# Substitutions in a nanobody directed against a DUF6869 protein

The target was a DUF6869 domain-containing protein from Gammaproteobacteria.

Target sequence: MGASERQSHMQVLDVVDDIIQRDADGGWEFIEAVRQMDVDAPLLSNLAAGPLEDYLVAHGEAEIERVESLAKQDPSFRELLGRTWKNFMSDEVWRRVQRAARAG

Starting nanobody, numbered sequentially along the chain: EVQLVESGGGLVQPGGSLRLSCAASGFTVYRNIIGWFRQAPGQEREFVAAISKGRDLTDYSDSAEGRFTISRDNAKNTVYLQMNSLKPEDTGVYFCARIVRNVRLGDADVWGQGTQVTVSS

Computed backbone of the complex, before any changes:
Amino acid sequence: MGASERQSHMQVLDVVDDIIQRDADGGWEFIEAVRQMDVDAPLLSNLAAGPLEDYLVAHGEAEIERVESLAKQDPSFRELLGRTWKNFMSDEVWRRVQRAARAG
Amino acid sequence: EVQLVESGGGLVQPGGSLRLSCAASGFTVYRNIIGWFRQAPGQEREFVAAISKGRDLTDYSDSAEGRFTISRDNAKNTVYLQMNSLKPEDTGVYFCARIVRNVRLGDADVWGQGTQVTVSS
């Protein structure tokens, strides 16, 4: 990957981060869109795991119930949630994330 | 060119303080997770501290908690590690890194060359 392409990837990641940080609903919609790509091609990558971690760091305390609800209903989301790392999540958010990931 | 350069290491007595700097070029520290790791001779590199993207959320190893403070100066594109109450066990080469994911395991794509910290009487 050349320097120009690497710089372009960094600008795209900045846009993604802005979407997630700015707005919990916009961030949620972005995560849902990206993880559908993972569901369609499950052997290719965990494209949504990093963004989901960032979402949980930014919004987890306010949004953890939404996360728990989807994990109960959607096995593919539950599996994705199980691939996340704690990083900067609060202990309480992380505990609930781990519990939700095991609920299936 | 993406680069991290550490500075501020040195020889200090037990109980002393040092401030390490990690100057970044080719990317902004504000948009990235930056961490500090250290390696003593014959040991594996170990996590010390990290600061989140955008917000000033921080994470510290057990040995660093309460003694070290990581911070960021966006205008200077630099991350700092303020180390207080230094002990001989803190001796090692300190590296800063741009962490891609898993913060504590140090999944990083850019590493500095390191700065030596020696705590000895």

All structures were computed, and every statement about binding is a prediction drawn from a modelled interface, not a measurement.

## Substituting Asp31, Glu57 and Ser102

With aspartate in place of Arg31, glutamate in place of Leu57 and serine in place of Asn102, the nanobody was predicted to bind far worse. Arg31 in CDR1 had formed salt bridges with target Asp14, Asp17 and Asp18, while Leu57 in CDR2 and Asn102 in CDR3 had rested against target Phe88 and Trp85, respectively. Charge repulsion at position 31 was plausible, but the variant could not be placed reliably and no substitution was isolated. The starting nanobody remained the parent sequence.

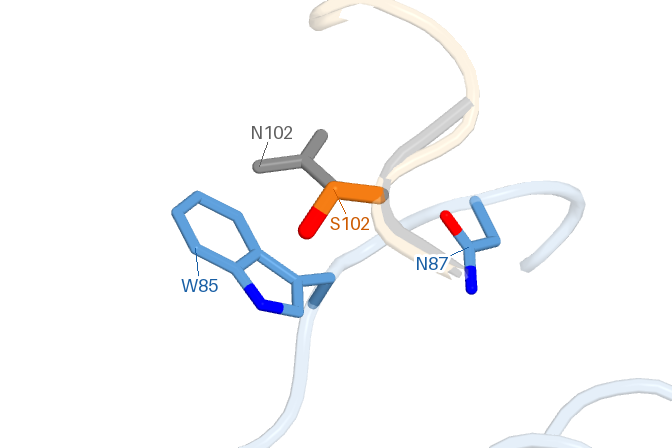
Serine (orange) in place of Asn102 (gray), overlaid on the parent pose beside target Trp85 and Asn87 (blue). The close-ups each come from a single predicted structure, whose polar contacts are dashed; only those that persist from model to model count as bonds in the text.

## Substituting Leu52

Leucine in place of Ser52 had a strongly negative predicted effect. The small CDR2 serine had sat against target Phe88, and with leucine no dependable binding orientation emerged. A bulky hydrocarbon probably did not fit beside that ring.

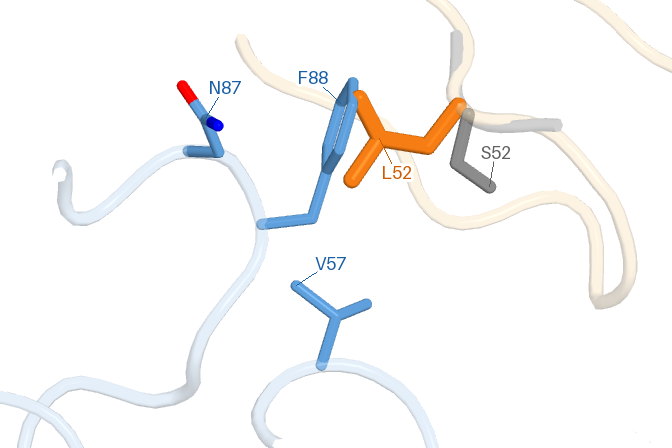
Leucine in place of Ser52, overlaid on the parent pose near target Val57, Asn87 and Phe88.

## Substituting Met50, Val51 and Ile98

Methionine in place of Ala50, valine in place of Ile51 and isoleucine in place of Arg98 gave a much poorer predicted binder. In CDR2, Ala50 had lain against target Phe88 and Ile51 had only grazed it, while Arg98 in CDR3 had scarcely reached target Met10. Methionine may have crowded Phe88, although the model was too uncertain to show this.

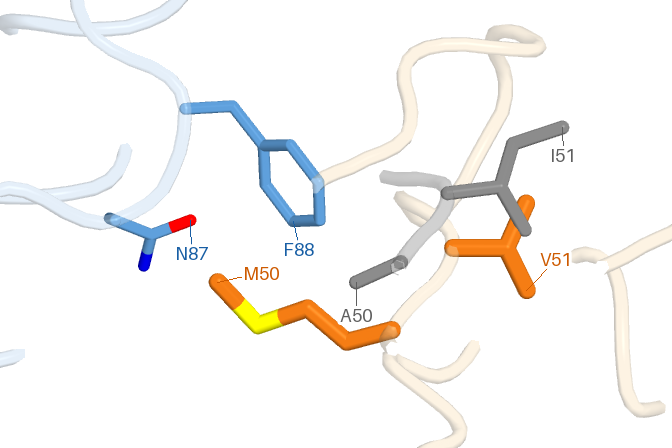
Methionine in place of Ala50 and valine in place of Ile51, near target Asn87 and Phe88.

## Substituting Thr33

Threonine in place of Ile33 improved the modelled interface, and this variant became the parent sequence. Both side chains contacted target Phe88 from CDR1. Elsewhere, the backbone of binder Arg101 gained a hydrogen bond to target Asn87, while binder Arg55 lost one to the backbone of target Ala58. The smaller, more polar threonine may have let the nanobody settle more comfortably around Phe88.

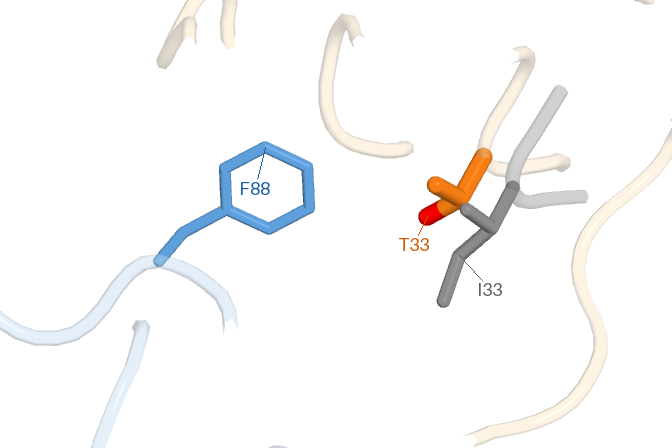
Threonine in place of Ile33, beside target Phe88.

## Substituting Val102

With valine in place of Asn102, the modelled interface deteriorated sharply. Valine still lay against target Trp85, but the neighbouring binder Arg101 lost its contact with that ring, even as binder Arg55 regained its hydrogen bond. The branched, nonpolar valine possibly disturbed a CDR3 conformation that asparagine supported.

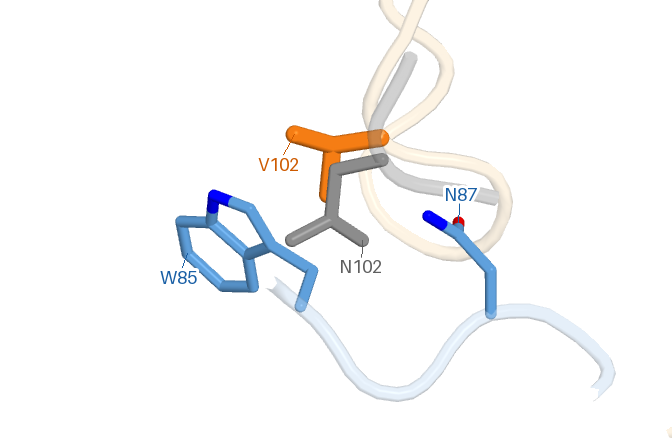
Valine in place of Asn102, near target Trp85 and Asn87.

## Substituting Arg26, Asn31 and Ser55

A variant with arginine in place of Gly26, asparagine in place of Arg31 and serine in place of Arg55 was predicted to bind worse. Position 26 in CDR1 made no consistent contact either way. Neutral Asn31 lacked the salt bridge to target Asp18 and only brushed Asp14, and Ser55 in CDR2 lost a marginal contact with target Ala58. The missing salt bridge was the likeliest cause, though it was not isolated.

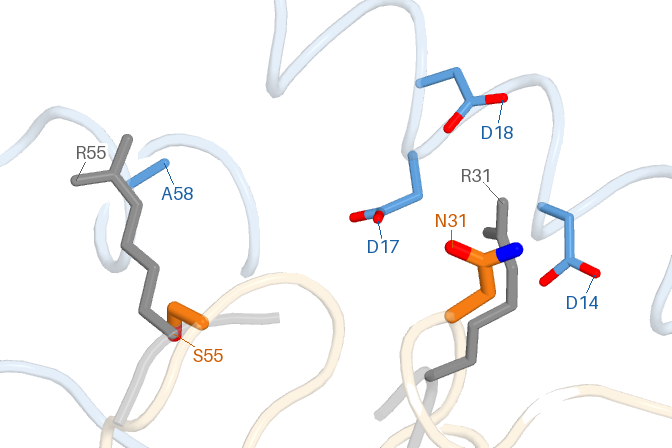
Asparagine in place of Arg31 and serine in place of Arg55, with target Asp14, Asp17, Asp18 and Ala58.

## Substituting His31, Val51 and Met54

Histidine in place of Arg31, valine in place of Ile51 and methionine in place of Gly54 produced a better predicted binder, and all three entered the parent sequence. His31 kept contact with target Asp14 but lost the salt bridge to Asp18, and Val51 remained peripheral to target Phe88.

Where glycine had made no lasting contact, Met54 in CDR2 lay across Asp17, Asp18 and Gln21 on a target helix. The adjacent binder Arg55 gained hydrogen bonds to the side chain and backbone of target Gln21, plus contact with target Ala58. This broader CDR2 footprint may have outweighed the lost salt bridge.

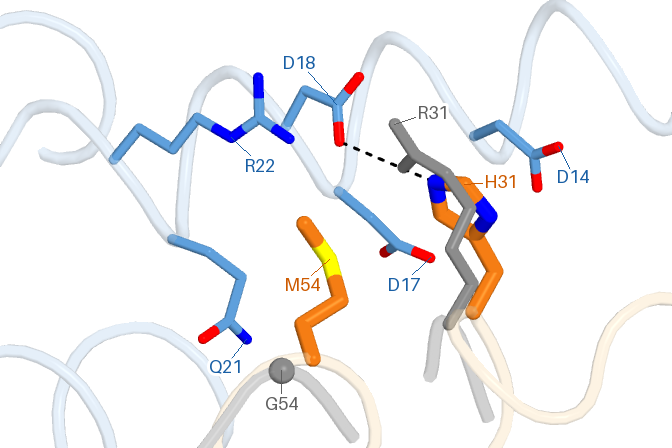
Histidine in place of Arg31 and methionine in place of Gly54, with target Asp14, Asp17, Asp18 and Gln21.

## Substituting Asp52

Aspartate in place of Ser52 left predicted binding essentially unchanged and was not carried forward. Contact with target Phe88 persisted, although binder Arg55 lost its hydrogen bond to the backbone of target Gln21. Set beside the leucine result, this suggested a site that accommodated short polar side chains.

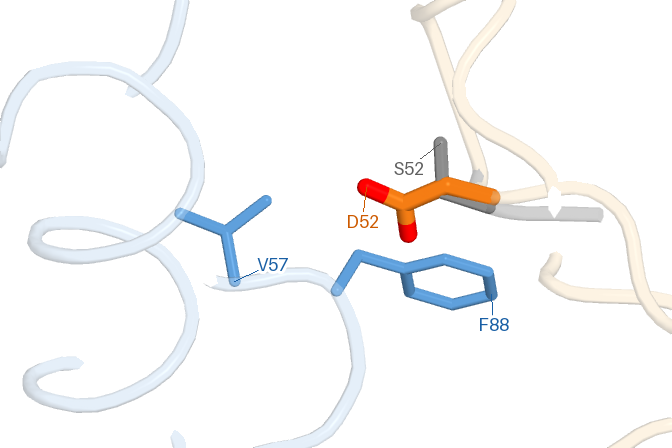
Aspartate in place of Ser52, near target Val57 and Phe88.

## Substituting Arg53, Tyr54 and Gly101

The predicted effect of arginine in place of Lys53, tyrosine in place of Met54 and glycine in place of Arg101 was negative. Arg53 in CDR2 kept the salt bridge to target Asp54 but not that to Asp17, and binder Tyr54 contacted only target Asp17.

Gly101 retained the backbone hydrogen bond to target Asn87 but lost the arginine's other links to the target: a salt bridge to Glu53, a hydrogen bond to the Arg83 backbone, and packing against Ala49, Glu53 and Trp85. The nanobody also shifted, gaining a hydrogen bond from His31 to target Asp14 and losing one from Arg55 to target Gln21, which further obscured each substitution's share.

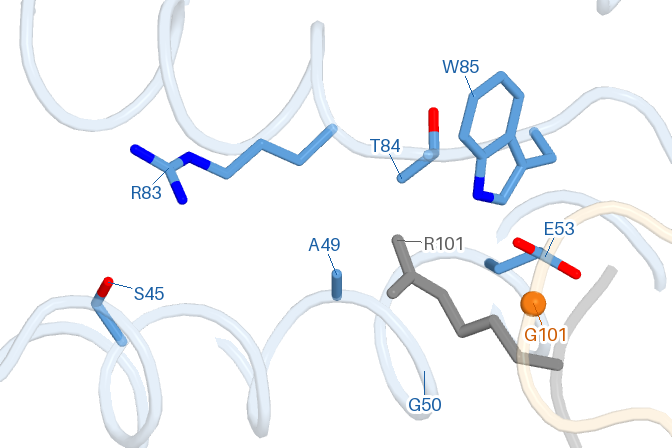
Glycine in place of Arg101, with target Ala49, Glu53, Arg83 and Trp85.

## Substituting Tyr58

Tyrosine in place of Thr58 made the nanobody a poorer predicted binder. Either side chain at this CDR2 position only skimmed target Phe88, so the contacts did not explain the result.

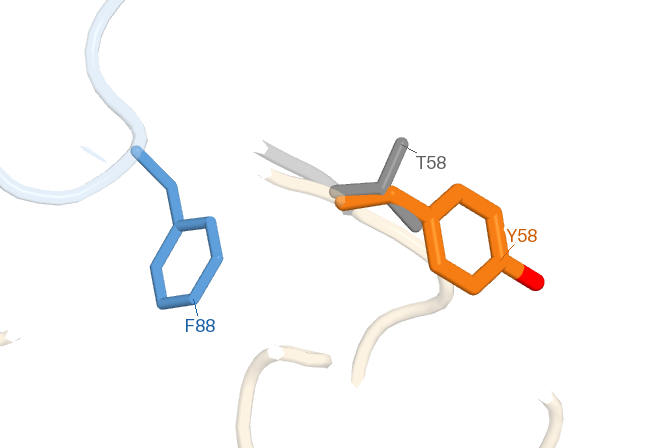
Tyrosine in place of Thr58, near target Phe88.

## Substituting His30, Phe55 and Leu102

Combining histidine in place of Tyr30, phenylalanine in place of Arg55 and leucine in place of Asn102 caused the modelled interface to deteriorate severely, leaving no credible arrangement. Tyr30 in CDR1 had made no stable contact. Phenylalanine could not supply arginine's hydrogen bonds to target Gln21, and leucine removed the amide beside target Trp85; either loss could have contributed.

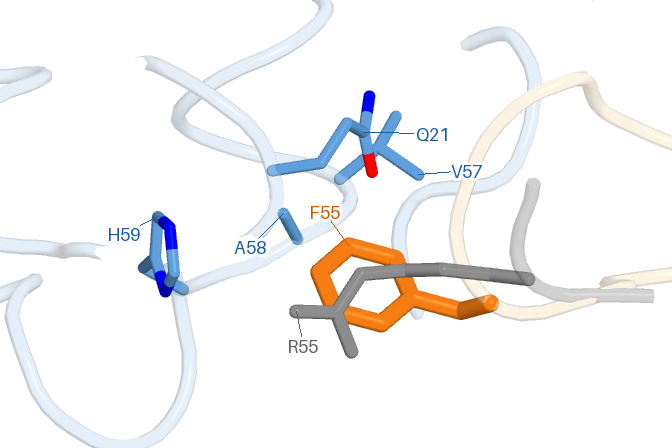
Phenylalanine in place of Arg55, overlaid on the parent pose near target Gln21, Val57, Ala58 and His59.

## Substituting Lys54

The variant with lysine in place of Met54 was predicted to bind worse. Lysine formed salt bridges with target Asp17 and Asp18, and binder Leu105 gained contact with target Trp85. However, methionine's packing disappeared, as did the links from binder Arg55 to target Gln21 and Ala58. Complementary charge apparently could not replace that fit, perhaps because salt bridges must repay the cost of shedding water.

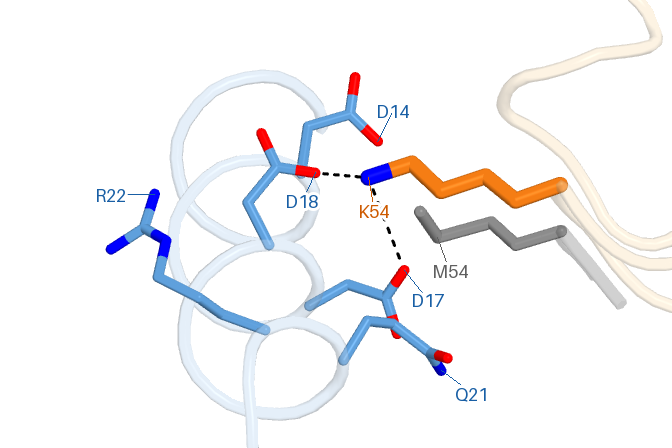
Lysine in place of Met54, with target Asp17, Asp18 and Gln21.

## Substituting Thr55, Trp101 and Thr102

Threonine in place of Arg55, tryptophan in place of Arg101 and threonine in place of Asn102 together had a large negative predicted effect. The original residues had engaged target Gln21, Glu53 and Trp85, and their replacements gave no trustworthy complex. Removing two positive charges near an acidic surface may have mattered, as may threonine's valine-like branching at position 102.

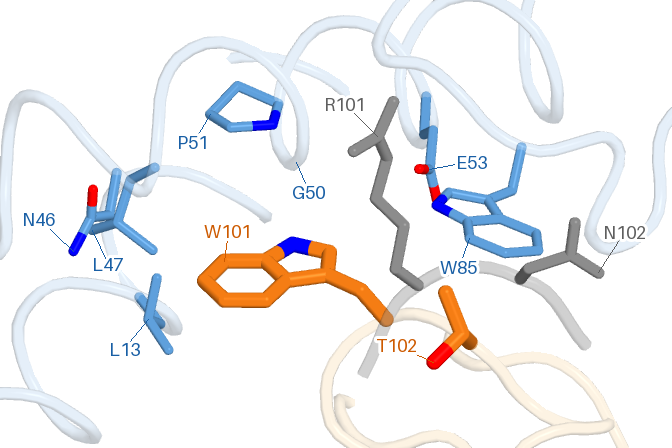
Tryptophan in place of Arg101 and threonine in place of Asn102, with target Gly50, Glu53 and Trp85.

## Substituting Arg31

With arginine in place of His31, the nanobody was predicted to bind better and became the parent sequence. Histidine had simply rested on target Asp14. Arginine kept that contact and added a hydrogen bond to its backbone and salt bridges to target Asp14 and Asp18, although binder Met54 lost contact with Asp18. A long cationic side chain seemed to suit this acidic patch, implying that the earlier gain had come despite histidine.

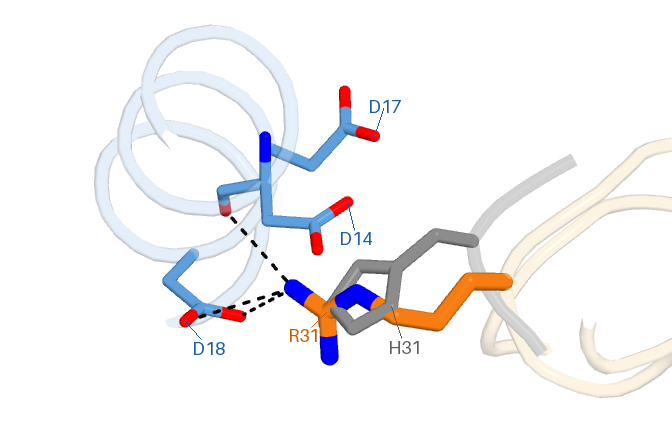
Arginine in place of His31, with target Asp14, Asp17 and Asp18.

## Substituting Tyr31, Ser55 and Gln101

Tyrosine in place of Arg31, serine in place of Arg55 and glutamine in place of Arg101 yielded a far poorer predicted binder whose position on the target was uncertain. Each CDR lost an arginine, and the combined removal of partners for target Asp14, Asp18, Gln21 and Glu53 probably left too little polar anchoring.

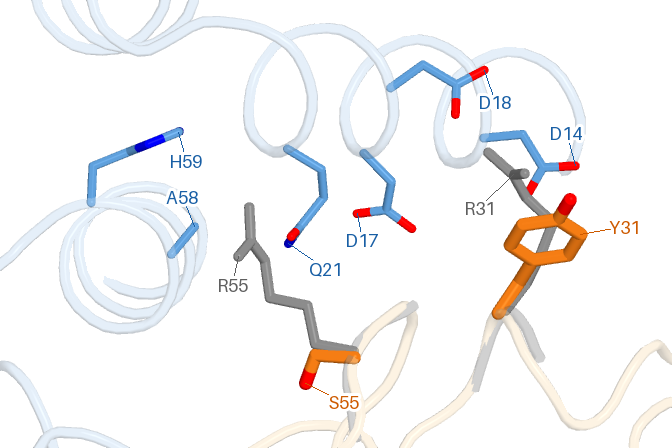
Tyrosine in place of Arg31 and serine in place of Arg55, overlaid on the parent pose near target Asp14, Asp18, Gln21 and Ala58.

## Substituting Ala58, Pro59 and Thr101

A nanobody carrying alanine in place of Thr58, proline in place of Asp59 and threonine in place of Arg101 was predicted to bind much worse, with no well-defined binding mode. Asp59 had lain against target Phe88, which Thr58 hardly reached. Proline may have distorted CDR2, and threonine could not form the salt bridge to target Glu53, but these effects were not separated.

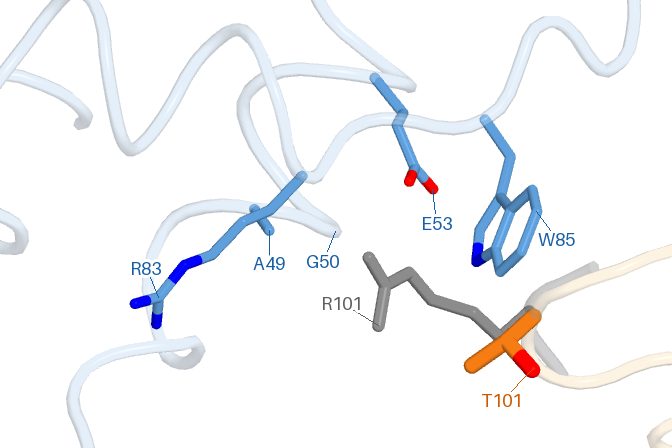
Threonine in place of Arg101, overlaid on the parent pose near target Glu53, Arg83 and Trp85.

## What the predictions favored

The best variant carried threonine in place of Ile33, valine in place of Ile51 and methionine in place of Gly54, with Arg31 as at the start. It was predicted to bind far better than the starting nanobody, although confidence in its modelled interface was moderate.

Final sequence: EVQLVESGGGLVQPGGSLRLSCAASGFTVYRNTIGWFRQAPGQEREFVAAVSKMRDLTDYSDSAEGRFTISRDNAKNTVYLQMNSLKPEDTGVYFCARIVRNVRLGDADVWGQGTQVTVSS

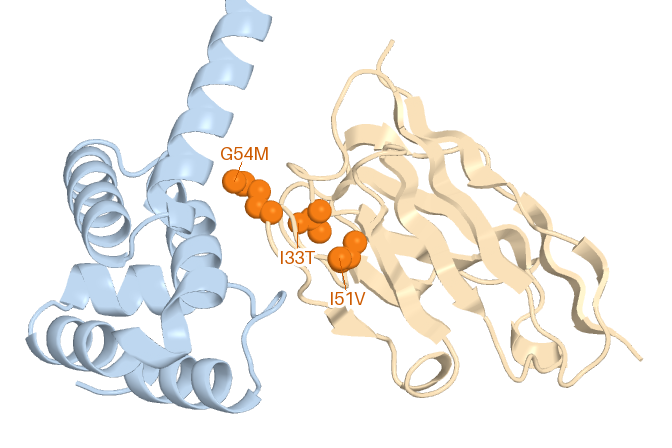
The final complex, with the target pale blue, the binder pale orange and side chains differing from the start as orange spheres.

Along the target's acidic helices, the predictions favored long cationic side chains on the binder: Arg31 facing target Asp14 and Asp18, Lys53 bridging target Asp17 and Asp54, and Arg101 meeting target Glu53. They also favored uncharged, flexible Met54 beside hydrogen-bonding Arg55, both engaging target Gln21. Support for Lys53, Arg55 and Arg101 was less direct, since each was changed only in combination.

In the target's loop, Phe88 was best surrounded by compact binder residues, Thr33, Ala50 and Ser52, together with Leu57, Asp59 and Val103. Binder Arg101 and Asn102 covered target Trp85, while the CDR3 backbone hydrogen-bonded to target Asn87. The clearest things to avoid in the binder were leucine at 52, valine at 102, tyrosine at 58 and, despite the nearby acids, lysine at 54.